# Substitutions in a minibinder against a bacterial Nudix hydrolase domain

The target is a bacterial protein containing a Nudix hydrolase domain. Its site is a stretch of helices and loops where charged, polar and hydrophobic side chains lie close together.

Target sequence: MDAPRGSERIFAVPRAYSKAARAWLERGLGMHGSAPRHGAATVFVRDGEHGVETLMLHRPGRQSMGTLSFPGGITETSDDEPLSWCGPSPAEWAHRLLSEDIGLSRRRVVAAARKTFVETGILFAGTPMYGVADTVEGVDWMRSRELLATEDISFADLLAKRSMAFHSECLRPLSHWVTSDFVHQRVDLQFFAAAVPVGQRHSPLATQRGRAWLGWVDARTLLEDPWSTPVPELFRQQAEDSALTDDPRHFEFHELTTPGVQCAVEAVAEASSAVAFLAARRDLRVRSPRLDLRDGEPVLVLDG

Starting binder, 71 residues in three helices: SDLDLEGLYAEYRALRRQYDRLRERLWSASGGDADRIEAQMAEVKRKMQAIAKIFKDSGNLDVFFDFVDND

Predicted starting complex, target first:
């Protein structure tokens, strides 16, 4: 009657996708023909008082509690533009990412750096004289972040203006996730890991001040005692501001994030130090959990 | 050809102000009103990008940055 189960991992369906998941399971409306949009995210780590911390971003939603994730986003065609390059070559990056597509591998690495700079102000670039920059603050830098955010300039345009080279060695590969086919807007997301370059500090994008939240979170505390972090209050306040019917005191990390984000936070929480996290060997094979029903509930299943 | 760079930048600045106003309105919008505002923002964004591209393709990207930095 009962068959033995293999080594599988089950995730909650993120709340943002619950309606789409139920519709797909009822009607079987999988989308197999459309290529997912390519994206990149950067998982910053540092040593904190109680464990390794990671820099997280809460983005507010409309008629929702918002999302918790990492700095990142979708690649742009302008990420292909030529720029001065330091560190591992695009071909070396393709090898590291288990990819035969050198162009796409380069595009993801550049997109990670661009989105990181836009959303956090942290810049993986430097001049020939001084190496990676130690300060990138001020009104002129914020204006550059805003121009990038509206895609008026490319990351290559910015670096050329500043006579800087991109330093790809600031990034490490972390993991690779592709959303299930029940999601209309599928994303193929490459996670990278990084430390903040010496002398730099994060700051929110000016147009997002008072709306998005960007801050360091102790990863183990977020998983084990989340109300000791700022994170649940961000979701509670969003629920109240949006007049949602959900109980604003309810916080379920696994319902409010994606499997890729959850696994990244778990990896940070398990690390003995930021250096150990950055040095760890990573399984870079594509992970794409499938939609399934378990005990009448939609879940995402990753087979071992 | 001769370009009115100051006029182009004045138009760009007006579009950026419009984009910013639409973004503020989107924050409190819902349903079909939010969809309409997003469509308007996409159109304004395309016009901003078109002007920035004129500066870039004409070899005047440094002038565009100078306008932005002095704004």

The site centres on target residues Asp140 to Arg162, with outlying contacts including Arg62, Glu81, Thr207 and Arg211. All structures and binding outcomes here are computed, and none has been tested experimentally. Each trial makes substitutions in the baseline, the best binder so far.

## Trial 1: arginine 23 to methionine, glutamine 49 to asparagine, phenylalanine 65 to glutamate

Binder Arg23 touches target Thr207, and Gln49 hydrogen-bonds to the target's Thr150 backbone. Phe65, in helix 3, rests against target Leu147, Ile153 and Lys161. Can you order this variant without worrying about losing binding?

No, predicted binding drops sharply, and no reliable complex emerges. A charge beside leucine and isoleucine is plausibly costly, but any of the three substitutions could contribute.

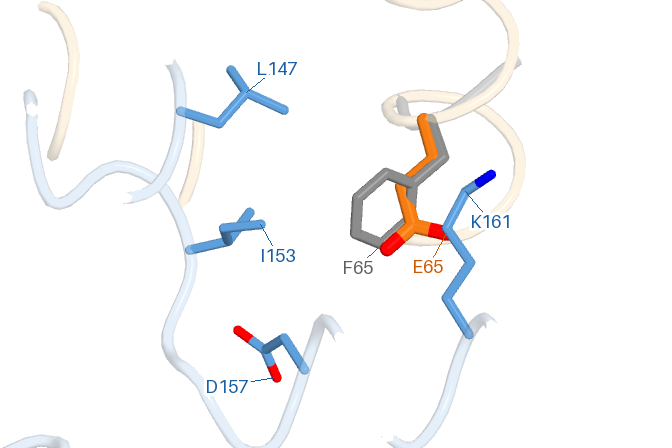
Phenylalanine 65 to glutamate is overlaid on the baseline pose, with the old side chain gray, the new one orange, and target Leu147, Ile153, Asp157 and Lys161 blue. In every panel, a dashed line is a polar contact in that particular model; the description keeps to bonds found in a majority of the models.

## Trial 2: lysine 45 to asparagine

Lys45, in binder helix 2, lies against target Thr150 and forms a salt bridge with Glu151. Would you label the asparagine variant a gain, a loss or neutral?

A large predicted loss. The binder's placement becomes uncertain, probably because short, uncharged asparagine replaces neither lysine's reach nor its salt bridge.

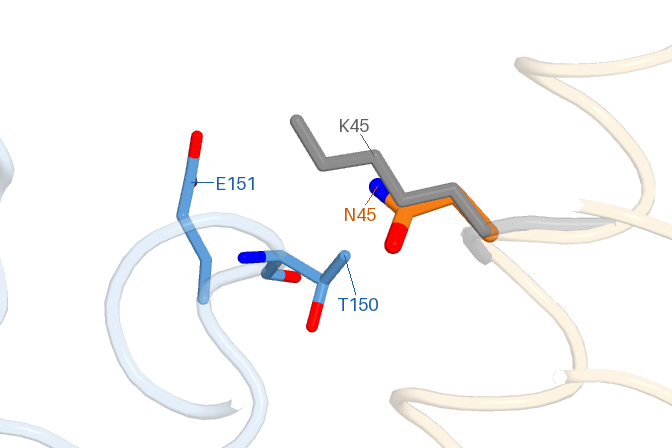
Lysine 45 to asparagine is overlaid on the baseline pose beside target Thr150 and Glu151.

## Trial 3: tryptophan 27 to tyrosine, glutamine 49 to arginine, valine 68 to aspartate

Binder Trp27 meets target Arg211, Gln49 meets target Thr150 and Glu151, and Val68 meets target Arg143 and Leu147. Do these substitutions undermine what the baseline does well?

Yes, they severely undermine predicted binding, leaving no dependable pose. Aspartate may suit Leu147 poorly, though its effect cannot be separated from the others.

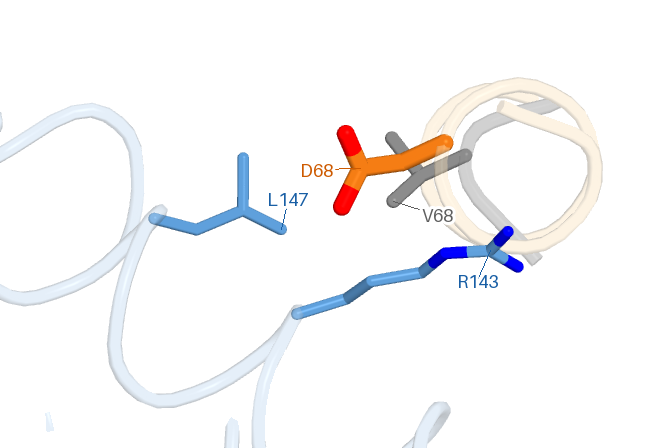
Valine 68 to aspartate is overlaid on the baseline pose near target Arg143 and Leu147.

## Trial 4: phenylalanine 65 to tyrosine

The ring of binder Phe65 sits against target Leu147, Ile153 and Lys161, and tyrosine adds a hydroxyl to it. Is this a neutral change for binding?

No, it is predicted to be highly detrimental, with no clear bound arrangement. The hydroxyl may lack room, or may have to shed water without finding a hydrogen-bond partner.

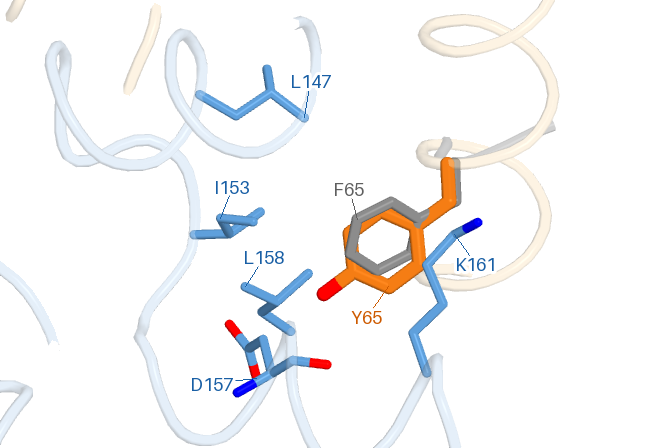
Phenylalanine 65 to tyrosine is overlaid on the baseline pose among target Leu147, Ile153, Leu158 and Lys161.

## Trial 5: tyrosine 19 to tryptophan, phenylalanine 65 to tyrosine

Tyr19, in binder helix 1, leans on target Thr150, while Phe65 covers target Leu147 and Ile153. If you enlarge both side chains, what outcome do you anticipate?

A steep decline in predicted binding, again without a trustworthy pose. Tyrosine at 65 is enough for such a loss, so the trial shows only that tryptophan at 19 does not rescue it.

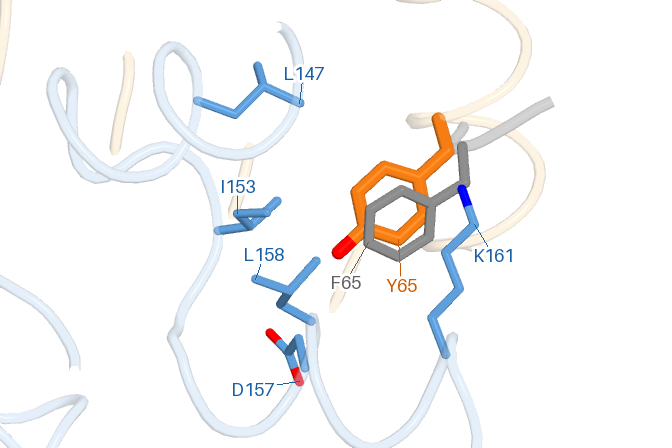
Phenylalanine 65 to tyrosine appears with target Leu147, Ile153, Leu158 and Lys161.

## Trial 6: alanine 34 to aspartate, phenylalanine 65 to histidine, aspartate 71 to arginine

Binder Ala34 touches target Arg62, Phe65 lies by target Leu147, and the backbone of terminal Asp71 hydrogen-bonds to target Arg143. Can you order these substitutions without risking binding?

No, binding is expected to fall a long way, and the binder cannot be placed reliably. Histidine's polarity or repulsion between the new arginine and Arg143 could be responsible.

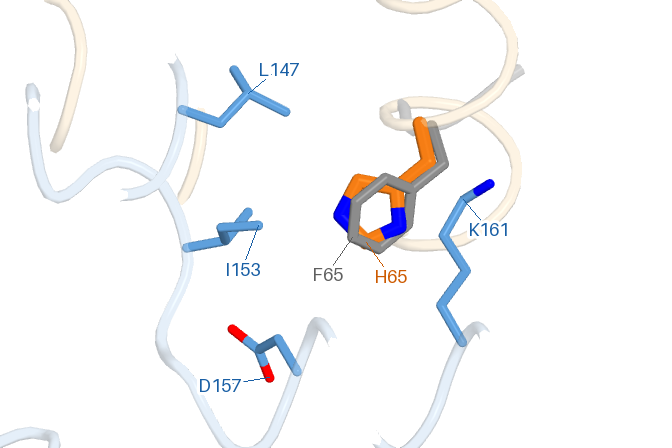
Phenylalanine 65 to histidine is overlaid on the baseline pose near target Leu147, Ile153 and Lys161.

## Trial 7: lysine 45 to valine, aspartate 71 to tryptophan

Binder Lys45 pairs with target Glu151, and Asp71 reaches target Arg143 through its backbone. Is this variant a gain, a loss or neutral?

A heavy computed loss, with no settled pose. Tryptophan's share is unknown, but valine, like asparagine, removes the length and charge that position 45 appears to need.

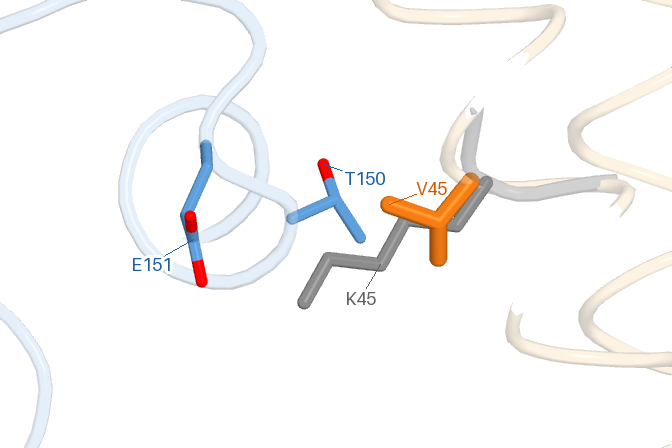
Lysine 45 to valine is overlaid on the baseline pose beside target Thr150 and Glu151.

## Trial 8: phenylalanine 65 to glutamine, valine 68 to isoleucine, aspartate 71 to histidine

Binder Phe65 and Val68 share target Leu147, while the backbones of Val68 and Asp71 hydrogen-bond to target Arg143. Does changing all three undermine the baseline's strengths?

Yes, predicted binding suffers greatly, and the modelled complex is too uncertain to interpret. Trading a nonpolar ring for a flexible amide is a likely cause, though the other substitutions may add to it.

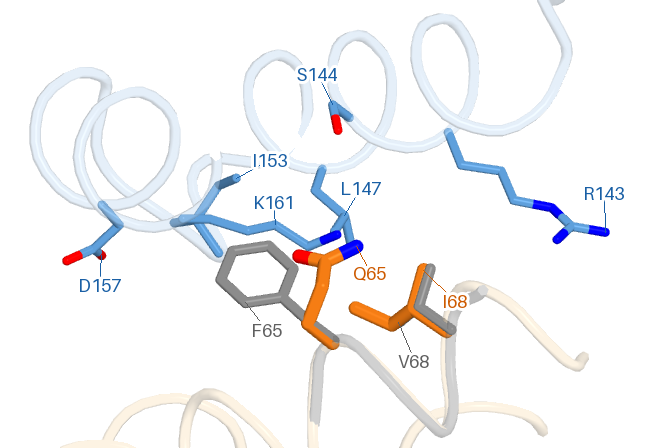
Phenylalanine 65 to glutamine and valine 68 to isoleucine are overlaid on the baseline pose near target Arg143, Leu147, Ile153 and Lys161.

## Trial 9: phenylalanine 65 to histidine

Here only the binder ring facing target Leu147, Ile153 and Lys161 changes. Is histidine neutral as far as binding goes?

No, it is strongly detrimental in the prediction, which yields no convincing pose. Histidine is smaller and more polar than phenylalanine. Together with tyrosine, it suggests that this patch needs a nonpolar partner and that aromaticity alone is insufficient.

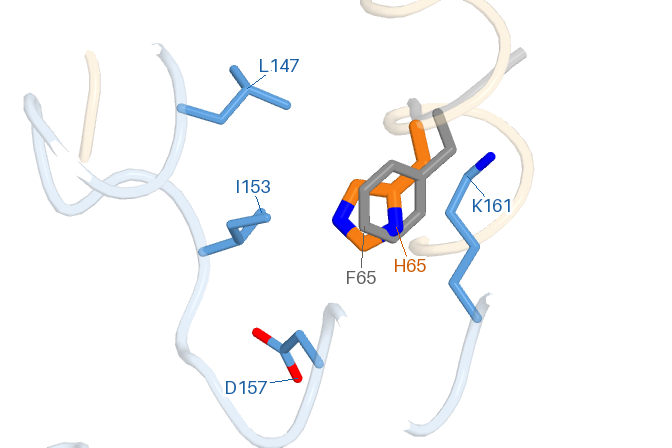
Phenylalanine 65 to histidine is overlaid on the baseline pose among target Leu147, Ile153, Asp157 and Lys161.

## Trial 10: arginine 25 to alanine

Arg25, in binder helix 1, has no consistent contact with the target. If you try alanine there, what do you anticipate?

An improvement in predicted binding, so this variant becomes the baseline. Ala25 makes no lasting contact either, so the contacts do not explain the gain. Alanine favors helices and might stabilize the binder's fold.

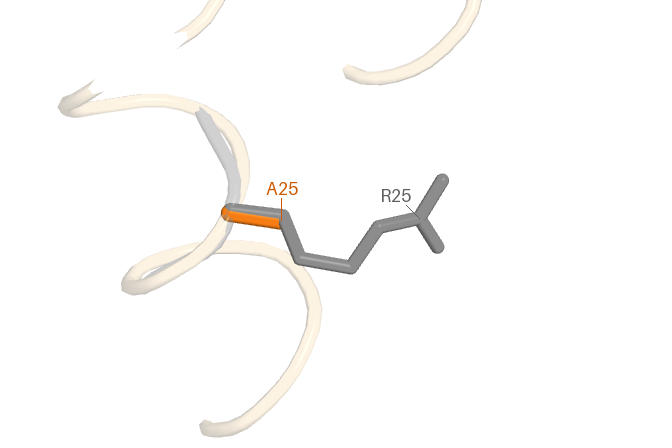
Arginine 25 to alanine is shown, with no target residue near enough to draw.

## Trial 11: aspartate 2 to glycine, arginine 23 to isoleucine, valine 44 to threonine

Binder Arg23 rests on target Thr207. Neither Asp2, near the binder's start, nor Val44, in helix 2, regularly touches the target. Can you order this set without worrying about binding?

Yes, binding is predicted to improve, and all three join Ala25 in the baseline. Ile23 keeps the Thr207 contact, while binder Met48 gains one with target Asp152 and Phe65 with target Asp157. The binder may sit a little differently, but no single substitution can take the credit.

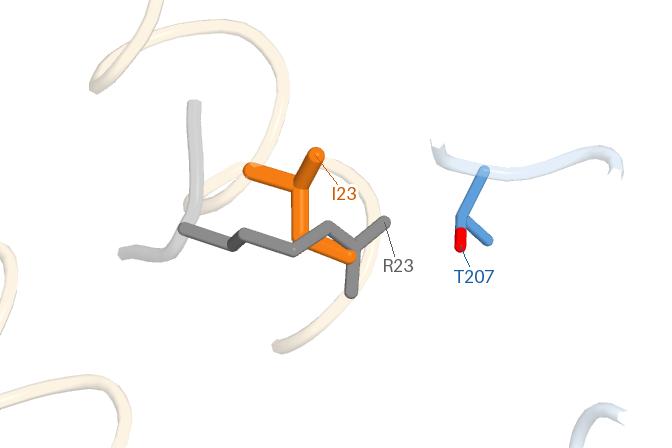
Arginine 23 to isoleucine appears beside target Thr207.

## Trial 12: isoleucine 23 to arginine, aspartate 69 to tyrosine

Binder Ile23 touches target Thr207. Asp69, in helix 3, forms a salt bridge with target Lys161 and a backbone hydrogen bond to target Arg143, and lies near the target's negative Asp140. Would you call this variant a gain, a loss or neutral?

A predicted gain, and both substitutions enter the baseline. Restored Arg23 still touches Thr207. Tyr69 keeps the backbone bond, rests against Asp140 and hydrogen-bonds to target Ser144. Binder Asp66 takes over the Lys161 salt bridge and Phe65 reaches target Leu158, while Met48 loses target Asp152. Relief of charge repulsion is a plausible reason, although this trial alone cannot separate the two substitutions.

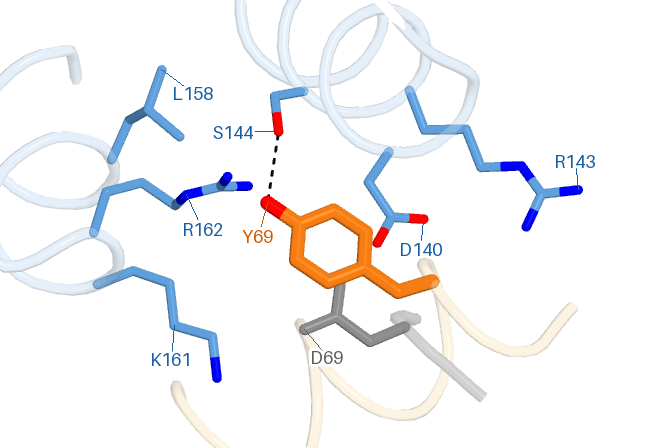
Aspartate 69 to tyrosine appears among target Asp140, Arg143, Ser144 and Lys161.

## Trial 13: glutamate 38 to aspartate, phenylalanine 65 to aspartate

Glu38, in binder helix 2, now only grazes target Arg62. Phe65 contacts target Leu147, Ile153, Leu158 and Lys161. Do two aspartates undermine what the baseline does well?

Yes, predicted binding is far weaker, and no credible pose remains. A carboxylate against hydrophobic side chains is the likelier cause, given the single substitutions at 65, though shortening Glu38 may also matter.

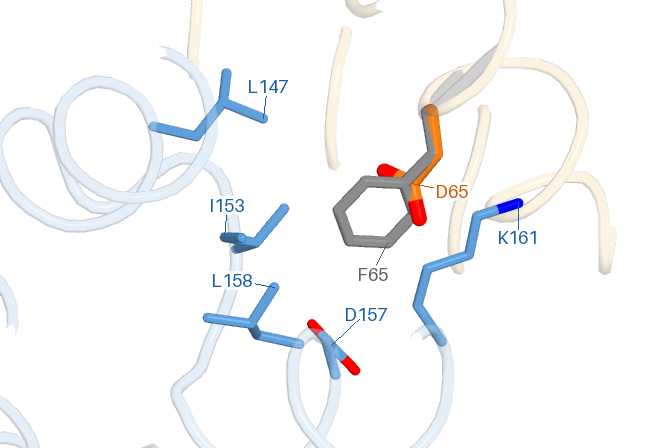
Phenylalanine 65 to aspartate is overlaid on the baseline pose near target Leu147, Ile153, Leu158 and Lys161.

## Trial 14: tyrosine 69 to aspartate

Binder Tyr69 lies against target Asp140 and hydrogen-bonds to target Ser144 and, through its backbone, Arg143. Is a return to aspartate neutral?

No, it is predicted to be detrimental, so Tyr69 stays. Asp69 regains the salt bridge to target Lys161 but loses the Ser144 bond and again faces Asp140's like charge. Binder Asp66 loses Lys161, Phe65 loses target Leu158, and Arg16 no longer nestles against target Thr150. With Arg23 unchanged, this isolates tyrosine's advantage, which probably combines better packing with less repulsion.

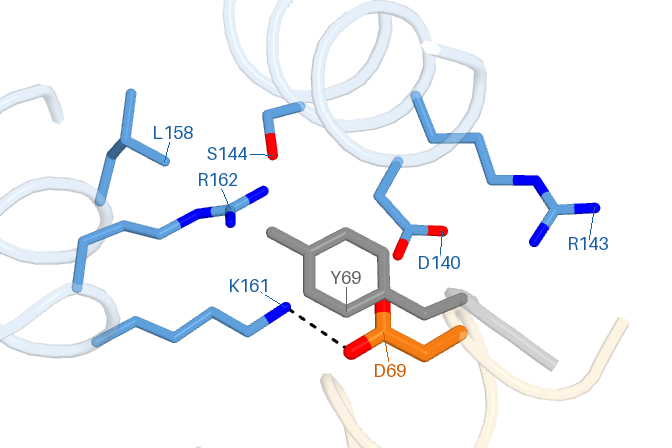
Tyrosine 69 to aspartate appears among target Asp140, Arg143, Ser144 and Lys161.

## Trial 15: arginine 16 to tyrosine, lysine 56 to tyrosine, aspartate 62 to threonine

Binder Arg16 hydrogen-bonds to target Thr150 and pairs with Asp152. Binder Lys56 bridges target Glu81 and Asp157, and binder Asp62 just brushes target Lys161. What outcome do you anticipate from replacing all three?

A large decline in predicted binding, with the binder's position unresolved. Losing the salt bridges to acidic target residues is the likely reason, though the individual contributions are unknown.

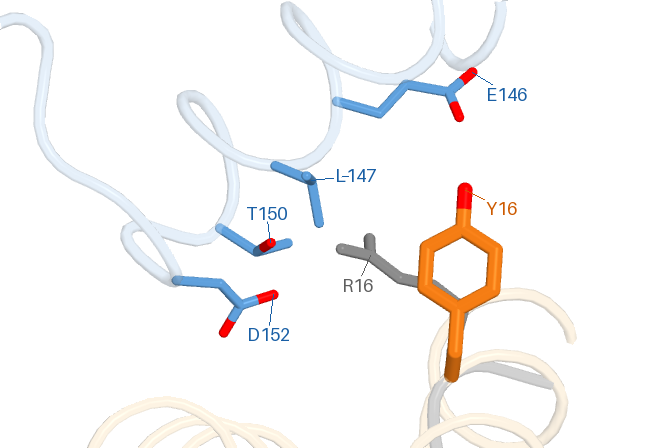
Arginine 16 to tyrosine is overlaid on the baseline pose near target Glu146, Leu147, Thr150 and Asp152.

## The resulting design and what the target favors

The best design comes from trial 12 and is predicted to bind far better than the start. It carries aspartate 2 to glycine, arginine 25 to alanine, valine 44 to threonine and aspartate 69 to tyrosine.

Final sequence: SGLDLEGLYAEYRALRRQYDRLREALWSASGGDADRIEAQMAETKRKMQAIAKIFKDSGNLDVFFDFVYND

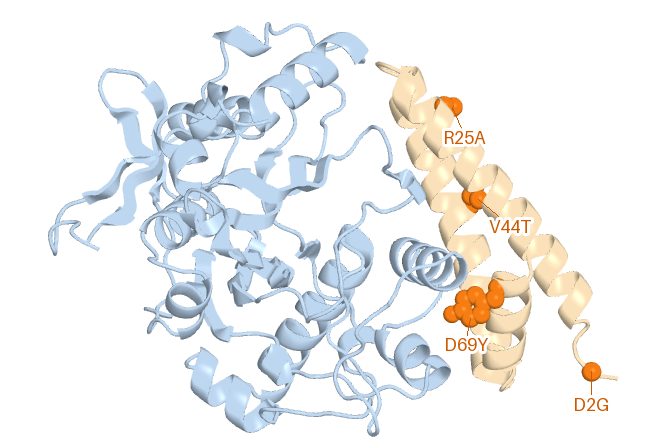
The final complex shows the target in pale blue and the binder in pale orange, with side chains that differ from the start as orange spheres.

The predictions favor a nonpolar anchor surrounded by matched charges. Binder Phe65 supplies the anchor against target Leu147, Ile153 and Leu158, with binder Phe64 and Val68 also covering Leu147. Position 45 appears to need a long, positive side chain facing target Glu151. At position 69, beside target Asp140 and Ser144, uncharged tyrosine is favored over aspartate.

Binder Arg16 and Lys56, which meet target acids, and Gln49, which bonds to the target backbone, also look worth keeping, though they are changed only in combinations. Positions outside the interface can help too, as Ala25 shows. The predictions argue against polar or charged groups at 65, even one added hydroxyl, against short, uncharged residues at 45, and against a negative charge at 69.